The binder sits on one face of the target where greasy and acidic side chains lie close together. The target is a DUF3297 family protein from Limnohabitans, possibly a single domain of it, and the binder is a nanobody that reaches this face with its three variable loops, the CDRs. No binding is measured here: the structures are predicted, and each verdict on binding is computed from how a structure prediction model rates the interface.

Target sequence: MTDTTRPELPDHLSIDPRSPHFVAAIFEHDIGIRFNGKERADVEEYCISEGWIKVPAGKTVDRKGNPLMLKLKGKVEAFYK
Starting nanobody sequence: QVQLVESGGGLVQPGGSLRLSCAASGFALRYYRNYWVRQAPGKGPEWLSHMSANGKDIKYTDSVKGRFTISRDNAKNTLYLQMNSLKPDDTAVYYCVARYPMRSDLLYWGQGTQVTVSS

Backbone model:
Amino acid sequence: MTDTTRPELPDHLSIDPRSPHFVAAIFEHDIGIRFNGKERADVEEYCISEGWIKVPAGKTVDRKGNPLMLKLKGKVEAFYK
Amino acid sequence: QVQLVESGGGLVQPGGSLRLSCAASGFALRYYRNYWVRQAPGKGPEWLSHMSANGKDIKYTDSVKGRFTISRDNAKNTLYLQMNSLKPDDTAVYYCVARYPMRSDLLYWGQGTQVTVSS
Repeated sequence: MTDTTRPELPDHLSIDPRSPHFVAAIFEHDIGIRFNGKERADVEEYCISEGWIKVPAGKTVDRKGNPLMLKLKGKVEAFYK
Repeated sequence: QVQLVESGGGLVQPGGSLRLSCAASGFALRYYRNYWVRQAPGKGPEWLSHMSANGKDIKYTDSVKGRFTISRDNAKNTLYLQMNSLKPDDTAVYYCVARYPMRSDLLYWGQGTQVTVSS
């Protein structure tokens, strides 16, 4: 069921506005992510069907000053808070 | 690159009003949960009010409820705090804070604006 107030959470979502997986309507709501049954507060991108999340690798950055990202494989659930 | 800048603080007499502004750059406030927080000298931070990203869920702490009003202008990318019926106890540095969507461990803080309520 899709709640007419809140759109259905997509299979693939990124917080980066330049990503093709950024969906502005979703981010008008608070979003939670569980990874392998445990809630994570550091998720910047997920894909449920492919079973991964992207999280920052601590304070390490690339040449442009962006955080280096880790891709972690596992069971992903997304939900509205 | 991400920045929050508060303004509108100053010296005001008890019973007076001030409107604080928080201009955001590098990101759009409407995708974040927004907060106003104050810190008085010698005290811990007090989380006064917040607004959900979509603007529909607004909360206030009891000490300011009825006197303070949080609002946001998405076109100007600016968060506001209207403060009425000010008391000496409201004297503090006031900060705006944005919580990142999905990445809820990350908070951006402004530099703060001083509000002084005194005769």

Residues are numbered straight along each chain as shown, not by an antibody scheme. On the target, the greasy part of the face includes Ile15, Phe22, Ala24, Phe27, Ile31, Ile33 and Val43. The acidic part includes Glu28 at a helix, Asp30 and Asp42 in loops, and Glu44 and Glu45 on a strand. The starting nanobody has no reliably placed pose on this surface, so its own contacts cannot be read. It serves as the current lead until a design outranks it.

The first design is R30H, in CDR1 of the binder. It comes out level with the starting nanobody in the prediction, and the lead is unchanged. The replacement trades a long, positively charged side chain for a smaller ring that is mostly neutral. His30 holds no lasting contact with the target in the model, and there is no dependable earlier contact to compare it with, so the result says little about this position.

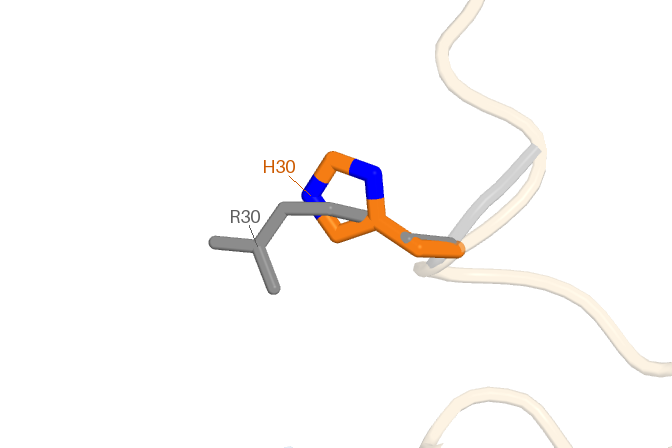
Close-up of R30H, with the old side chain in gray and the new one in orange, the old binder laid onto the new pose; target residues are blue in these views, but none is close enough to be drawn here. These views use one predicted model apiece and draw its polar contacts as dashes; some don't hold up in repeat predictions, and the text doesn't count them.

Next is P101W, in the middle of CDR3. It is predicted to impair binding, so the starting nanobody remains the lead. Tryptophan is far larger than proline, and its bulk may be hard to fit in this loop. That is only a guess from size, since neither version is placed well enough for its contacts to be trusted.

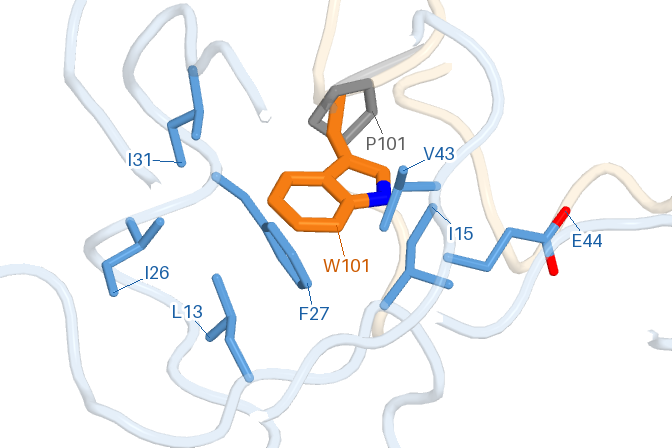
Close-up of P101W, old side chain gray and new one orange, with target residues Leu13, Ile15, Ile26, Phe27, Ile31, Val43 and Glu44 in blue.

D105L, toward the end of CDR3, swaps a small acidic side chain for a greasy one. This design comes out behind in the prediction and is set aside. The negative charge and polarity of Asp105 are gone, which may matter, but without a dependable pose before or after, the contacts cannot say why.

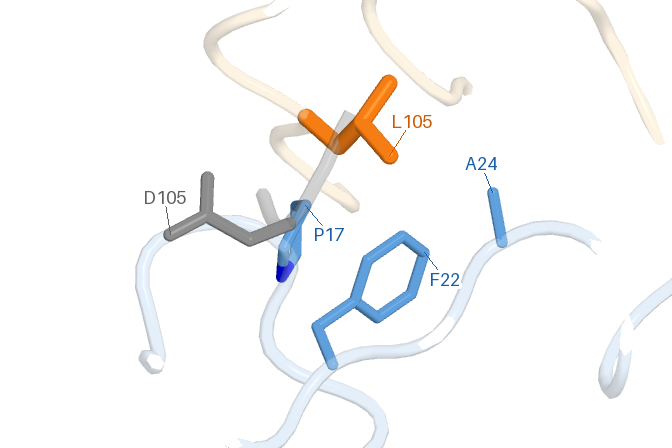
Close-up of D105L, the old binder laid onto the new pose, with target residues Pro17, Phe22 and Ala24 drawn.

R103D, also in CDR3, turns a long positive side chain into a short negative one. Binding is predicted to be worse, and the lead stays put. A reversed charge is a plausible cause on a face this rich in acidic residues. Again, no trustworthy contacts exist on either side of the comparison to confirm it.

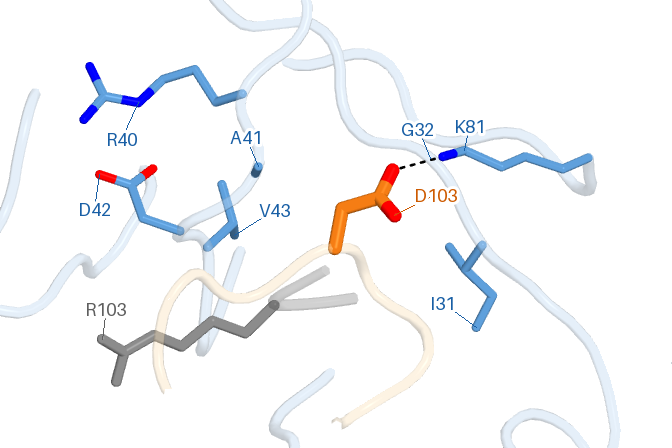
Close-up of R103D, with target residues Ile31, Gly32, Arg40, Ala41, Asp42, Val43 and Lys81 drawn.

S104P replaces the neighboring serine with proline. It too falls behind the starting nanobody in the prediction and is not kept. Proline stiffens the chain and removes serine's polar hydroxyl, and either change could disturb the loop. The model gives no settled pose from which to tell.

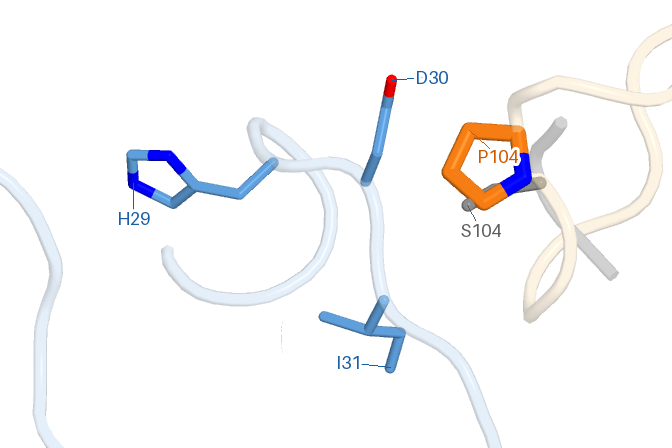
Close-up of S104P, the old binder laid onto the new pose, with target residues His29, Asp30 and Ile31 drawn.

Y100H changes the residue just before Pro101 in CDR3. This design is predicted to improve binding by a large margin, and it becomes the current lead. Tyr100 had no readable contacts, whereas His100 rests against Ile15 and Phe27 of the target. Histidine keeps an aromatic ring in a smaller side chain, which may suit this greasy spot better. With the earlier pose unsettled, that remains an inference. Later designs all carry His100.

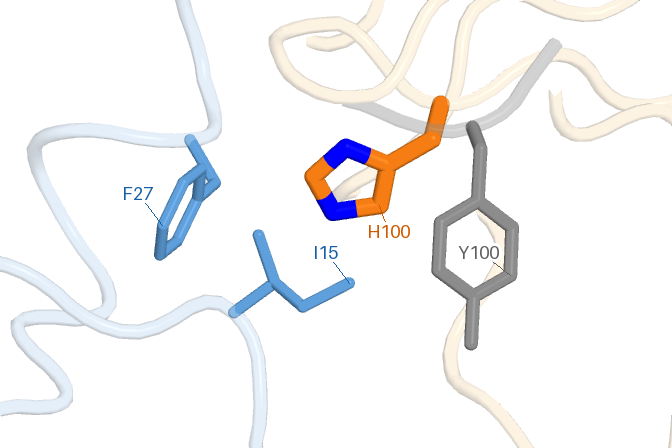
Close-up of Y100H, with target residues Ile15 and Phe27 drawn.

M102I tests another greasy side chain two positions along. It comes out behind in the prediction, and the lead holds. In the lead, Met102 reaches across a broad stretch of the target, touching Ile15, Phe27, Ile31, Ile33, Val43, Glu44 and Tyr46. Ile102 keeps only Ile15, Phe27 and Ile31. Elsewhere, the backbone of the binder's Asn54 gains a hydrogen bond to Glu28, which evidently does not make up the difference. Isoleucine is just as greasy but shorter, so reach seems to be what is missing.

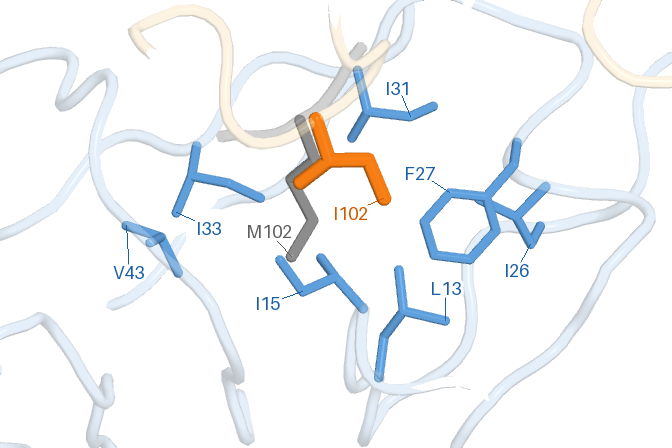
Close-up of M102I, with target residues Leu13, Ile15, Ile26, Phe27, Ile31, Ile33 and Val43 drawn.

D105E returns to position 105, this time keeping the negative charge on a side chain that is slightly longer. The prediction puts it about even with the lead, which is retained. Both versions pair backbone to backbone with Ala41 and lie against Ala41 and Asp42. The glutamate also brings its negative charge near that of Asp42, normally an unfavorable pairing, though any cost is too small to show in the ranking.

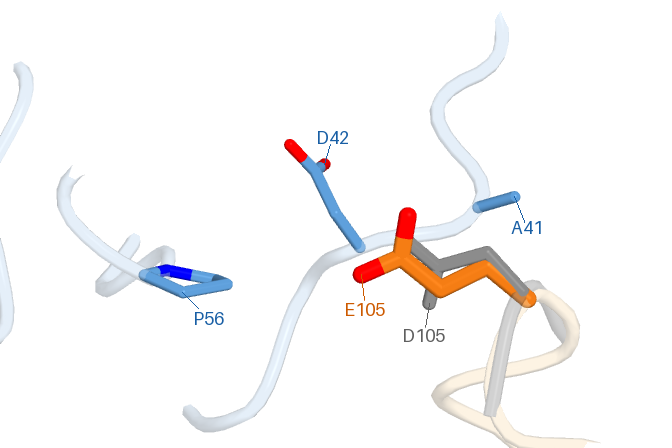
Close-up of D105E, with target residues Ala41, Asp42 and Pro56 drawn.

M102E puts a charged side chain where the methionine was. Binding is predicted to be far worse, and the lead is untouched. The wide greasy contact made by Met102 can no longer be read, because the model loses confidence in the whole placement. A negative charge is poorly suited to a patch of Ile15, Phe27, Ile31, Ile33 and Val43, and the nearby Glu44 would probably repel it.

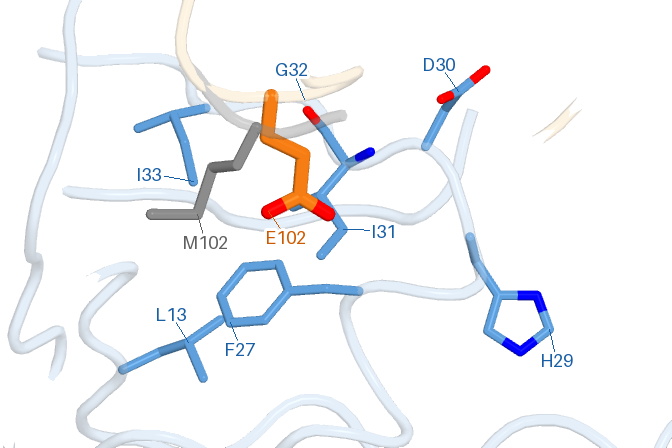
Close-up of M102E, the variant laid onto the earlier design's pose, with target residues Leu13, Phe27, His29, Asp30, Ile31, Gly32 and Ile33 drawn.

R30K goes back to CDR1 and exchanges one positive side chain for another. It ranks about the same as the lead, so nothing is carried forward. Arg30 forms a salt bridge with Glu28 of the target, while Lys30 makes no steady contact. Losing that salt bridge without a visible penalty suggests that it contributes little by itself to the predicted binding.

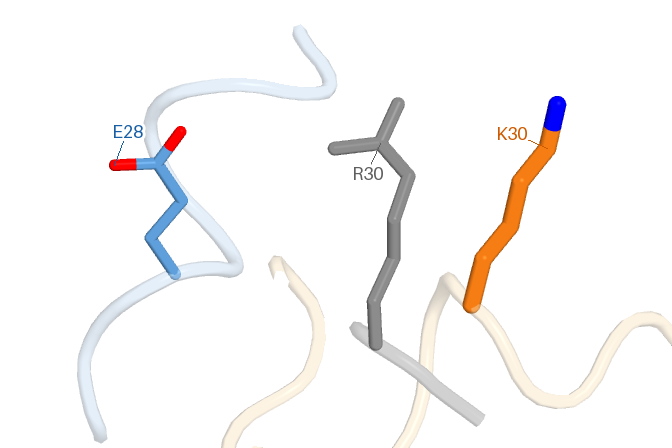
Close-up of R30K, with target residue Glu28 drawn.

A53G trims a methyl group from CDR2. This design comes out ahead in the prediction and becomes the current lead, now carrying Y100H+A53G. Ala53 lies against Glu28, and Gly53 hardly meets it. The gain therefore comes with less side-chain contact, not more. One possible reading is that the space beside Glu28 is tight and the smallest residue fits it best.

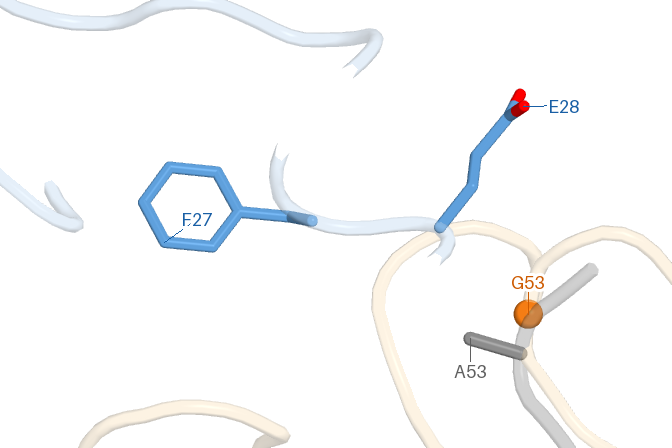
Close-up of A53G, with target residues Phe27 and Glu28 drawn.

R30G removes the side chain at position 30 altogether. It is predicted to impair binding, and the lead remains as it was. The salt bridge between Arg30 and Glu28 disappears, and Gly30 makes no steady contact in its place. Since lysine also loses the salt bridge yet ranks level, the salt bridge alone does not explain the drop. Having no side chain at all may be the larger problem.

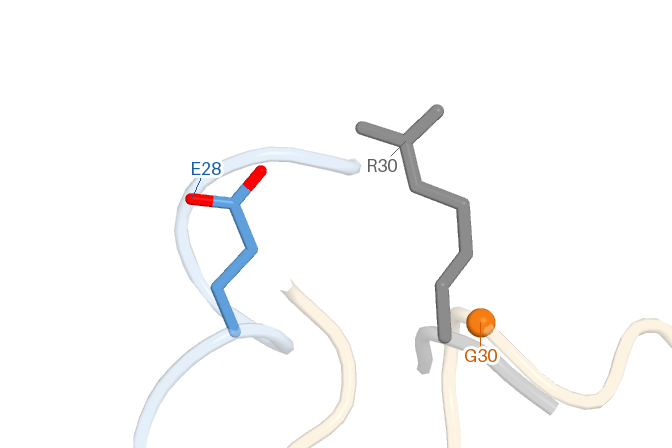
Close-up of R30G, with target residue Glu28 drawn.

Y31F, the next position in CDR1, removes only the hydroxyl from an aromatic ring. The ranking is essentially unmoved, and the lead keeps its tyrosine. Tyr31 lies against Phe22, Ala24 and Phe27 of the target. Phe31 does the same and touches Glu28 as well. The shared aromatic ring probably does most of the work here, with the hydroxyl adding little.

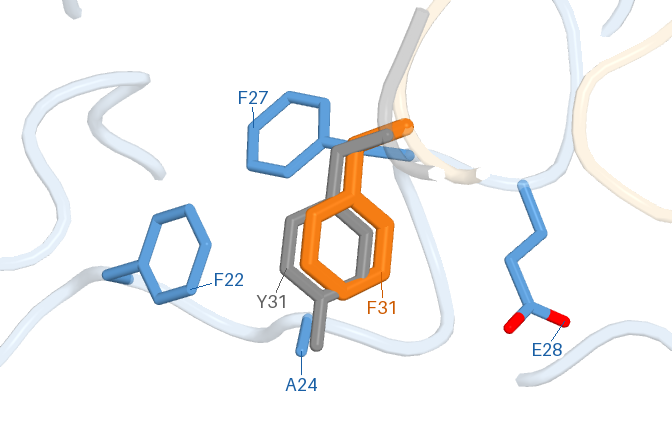
Close-up of Y31F, with target residues Phe22, Ala24, Phe27 and Glu28 drawn.

R99V, at the start of CDR3, replaces a positive side chain with a small greasy one. This design falls behind in the prediction and is dropped. Arg99 only grazes Asp30, and Val99 has no steady contact. The lost contact is too slight to account for the result with any certainty, though a positive charge near the acidic Asp30 may still help.

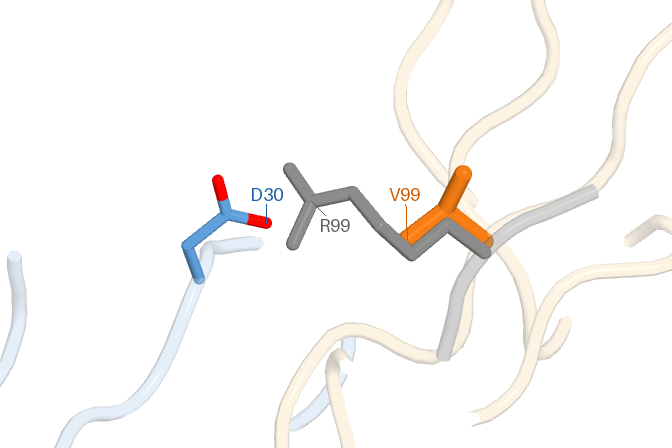
Close-up of R99V, with target residue Asp30 drawn.

R33I makes a similar exchange in CDR1. Here the prediction sees no real difference, and the lead stays. Arg33 forms a salt bridge with Asp30, while Ile33 of the binder merely lies against it. Around it, Met102 picks up contact with Glu45, Asn54 gives up its packing on Glu28, and Arg99 comes near the like-charged Lys81. These gains and losses may roughly cancel, but the contacts do not settle it.

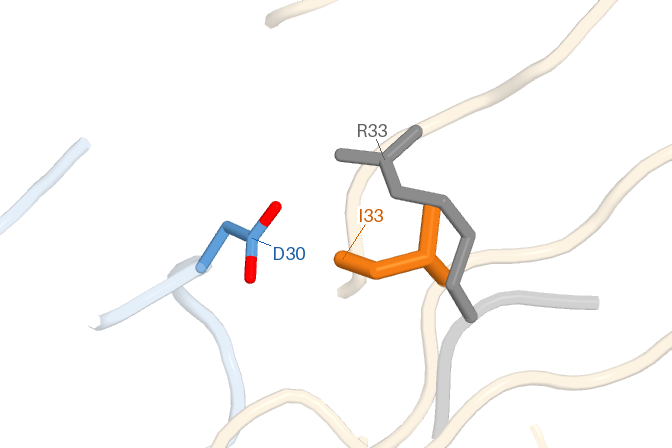
Close-up of R33I, with target residue Asp30 drawn.

P101S revisits the middle of CDR3 with a small polar side chain. It is predicted to improve binding and takes over as the current lead, which now carries Y100H+A53G+P101S. Pro101 lies against Phe27 and pairs backbone to backbone with Ile31. Ser101 keeps both contacts, and its side chain adds a hydrogen bond to the backbone of Phe27. That extra polar contact, made without added bulk, is the likeliest source of the gain.

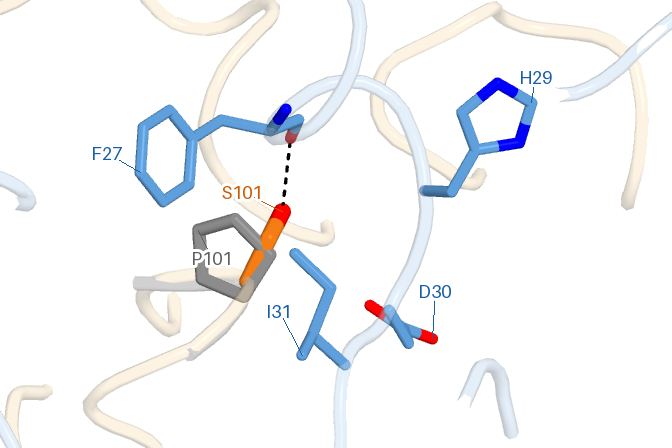
Close-up of P101S, with target residues Phe27, His29, Asp30 and Ile31 drawn.

G53L places a large greasy side chain in CDR2. Binding is predicted to be much worse, and the lead is kept. Gly53 pairs backbone to backbone with Glu28. Leu53 still has a backbone hydrogen bond to Glu28 and packs against Phe27, but its surroundings shift: Arg30 loses its salt bridge with Glu28, and Tyr31 leaves Ala24 and Phe27 for Pro17. New hydrogen bonds from the Arg33 side chain to the backbone of Glu28, and from the Asn54 backbone to Glu28, do not rescue the ranking. The added bulk probably pushes the neighboring contacts out of place.

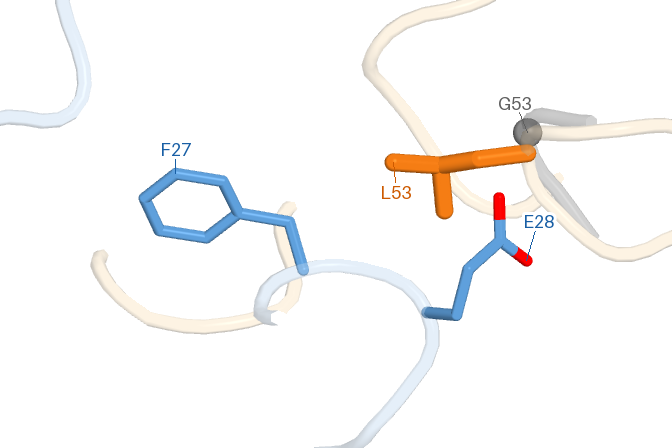
Close-up of G53L, the old binder laid onto the new pose, with target residues Phe27 and Glu28 drawn.

G53N tries a polar side chain at the same position. It comes out far behind in the prediction, so Gly53 stays. On paper Asn53 gains a good deal: its side chain bonds to the backbone of Phe27 and to Asp30, and it lies against Glu28 and His29. What it lacks is the backbone pairing that Gly53 has with Glu28. Size is again the likely trouble, since polar and greasy side chains fare equally badly here.

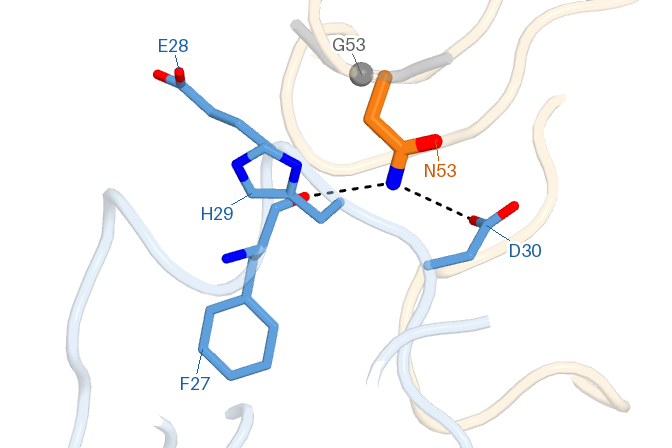
Close-up of G53N, with target residues Phe27, Glu28, His29 and Asp30 drawn.

The best design overall is therefore Y100H+A53G+P101S, predicted to bind far better than the starting nanobody and now placed with confidence on the target.

Final nanobody sequence: QVQLVESGGGLVQPGGSLRLSCAASGFALRYYRNYWVRQAPGKGPEWLSHMSGNGKDIKYTDSVKGRFTISRDNAKNTLYLQMNSLKPDDTAVYYCVARHSMRSDLLYWGQGTQVTVSS

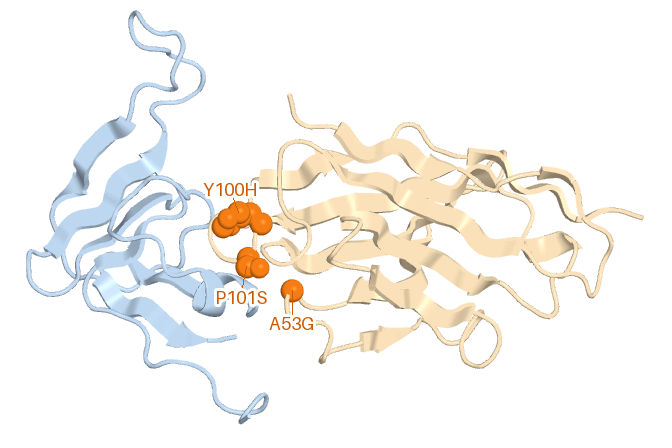
The whole final complex, with the target in pale blue, the binder in pale orange, and the side chains that differ from the start as orange spheres.

What this target seems to want is a CDR3 that fills its greasy patch, with close-fitting loops around it. The predictions favor a long, flexible, greasy side chain at 102: methionine covers the patch, isoleucine covers less of it, and glutamate fails badly. At 100 they favor histidine over tyrosine, and at 101 a small polar serine over proline. Tryptophan at 101 also ranks poorly, though it was tried only before the pose settled.

Position 53 calls for glycine. Alanine is somewhat worse, and leucine and asparagine are much worse, even when they gain contacts of their own. Position 31 wants an aromatic ring, with or without the hydroxyl. Position 30 accepts arginine or lysine but not glycine. Position 33 tolerates either arginine or isoleucine, so its salt bridge with Asp30 looks dispensable, while arginine is preferred to valine at 99.

In the final model, Arg103 forms a salt bridge with Glu44 and also packs on Ile15, Asp42, Val43 and Pro56, which fits the poor showing of aspartate there. Ser104 and Asp105 both pair through their backbones with Ala41. Proline at 104 and leucine at 105 rank worse, while glutamate at 105 does no harm. The evidence against aspartate, proline and leucine at these three positions comes from the unsettled starting pose, so it is weaker.

The things to avoid are a negative charge in the greasy patch, bulk at 53, and the assumption that more contacts mean better binding. Whether any of these nanobodies binds in reality remains unknown.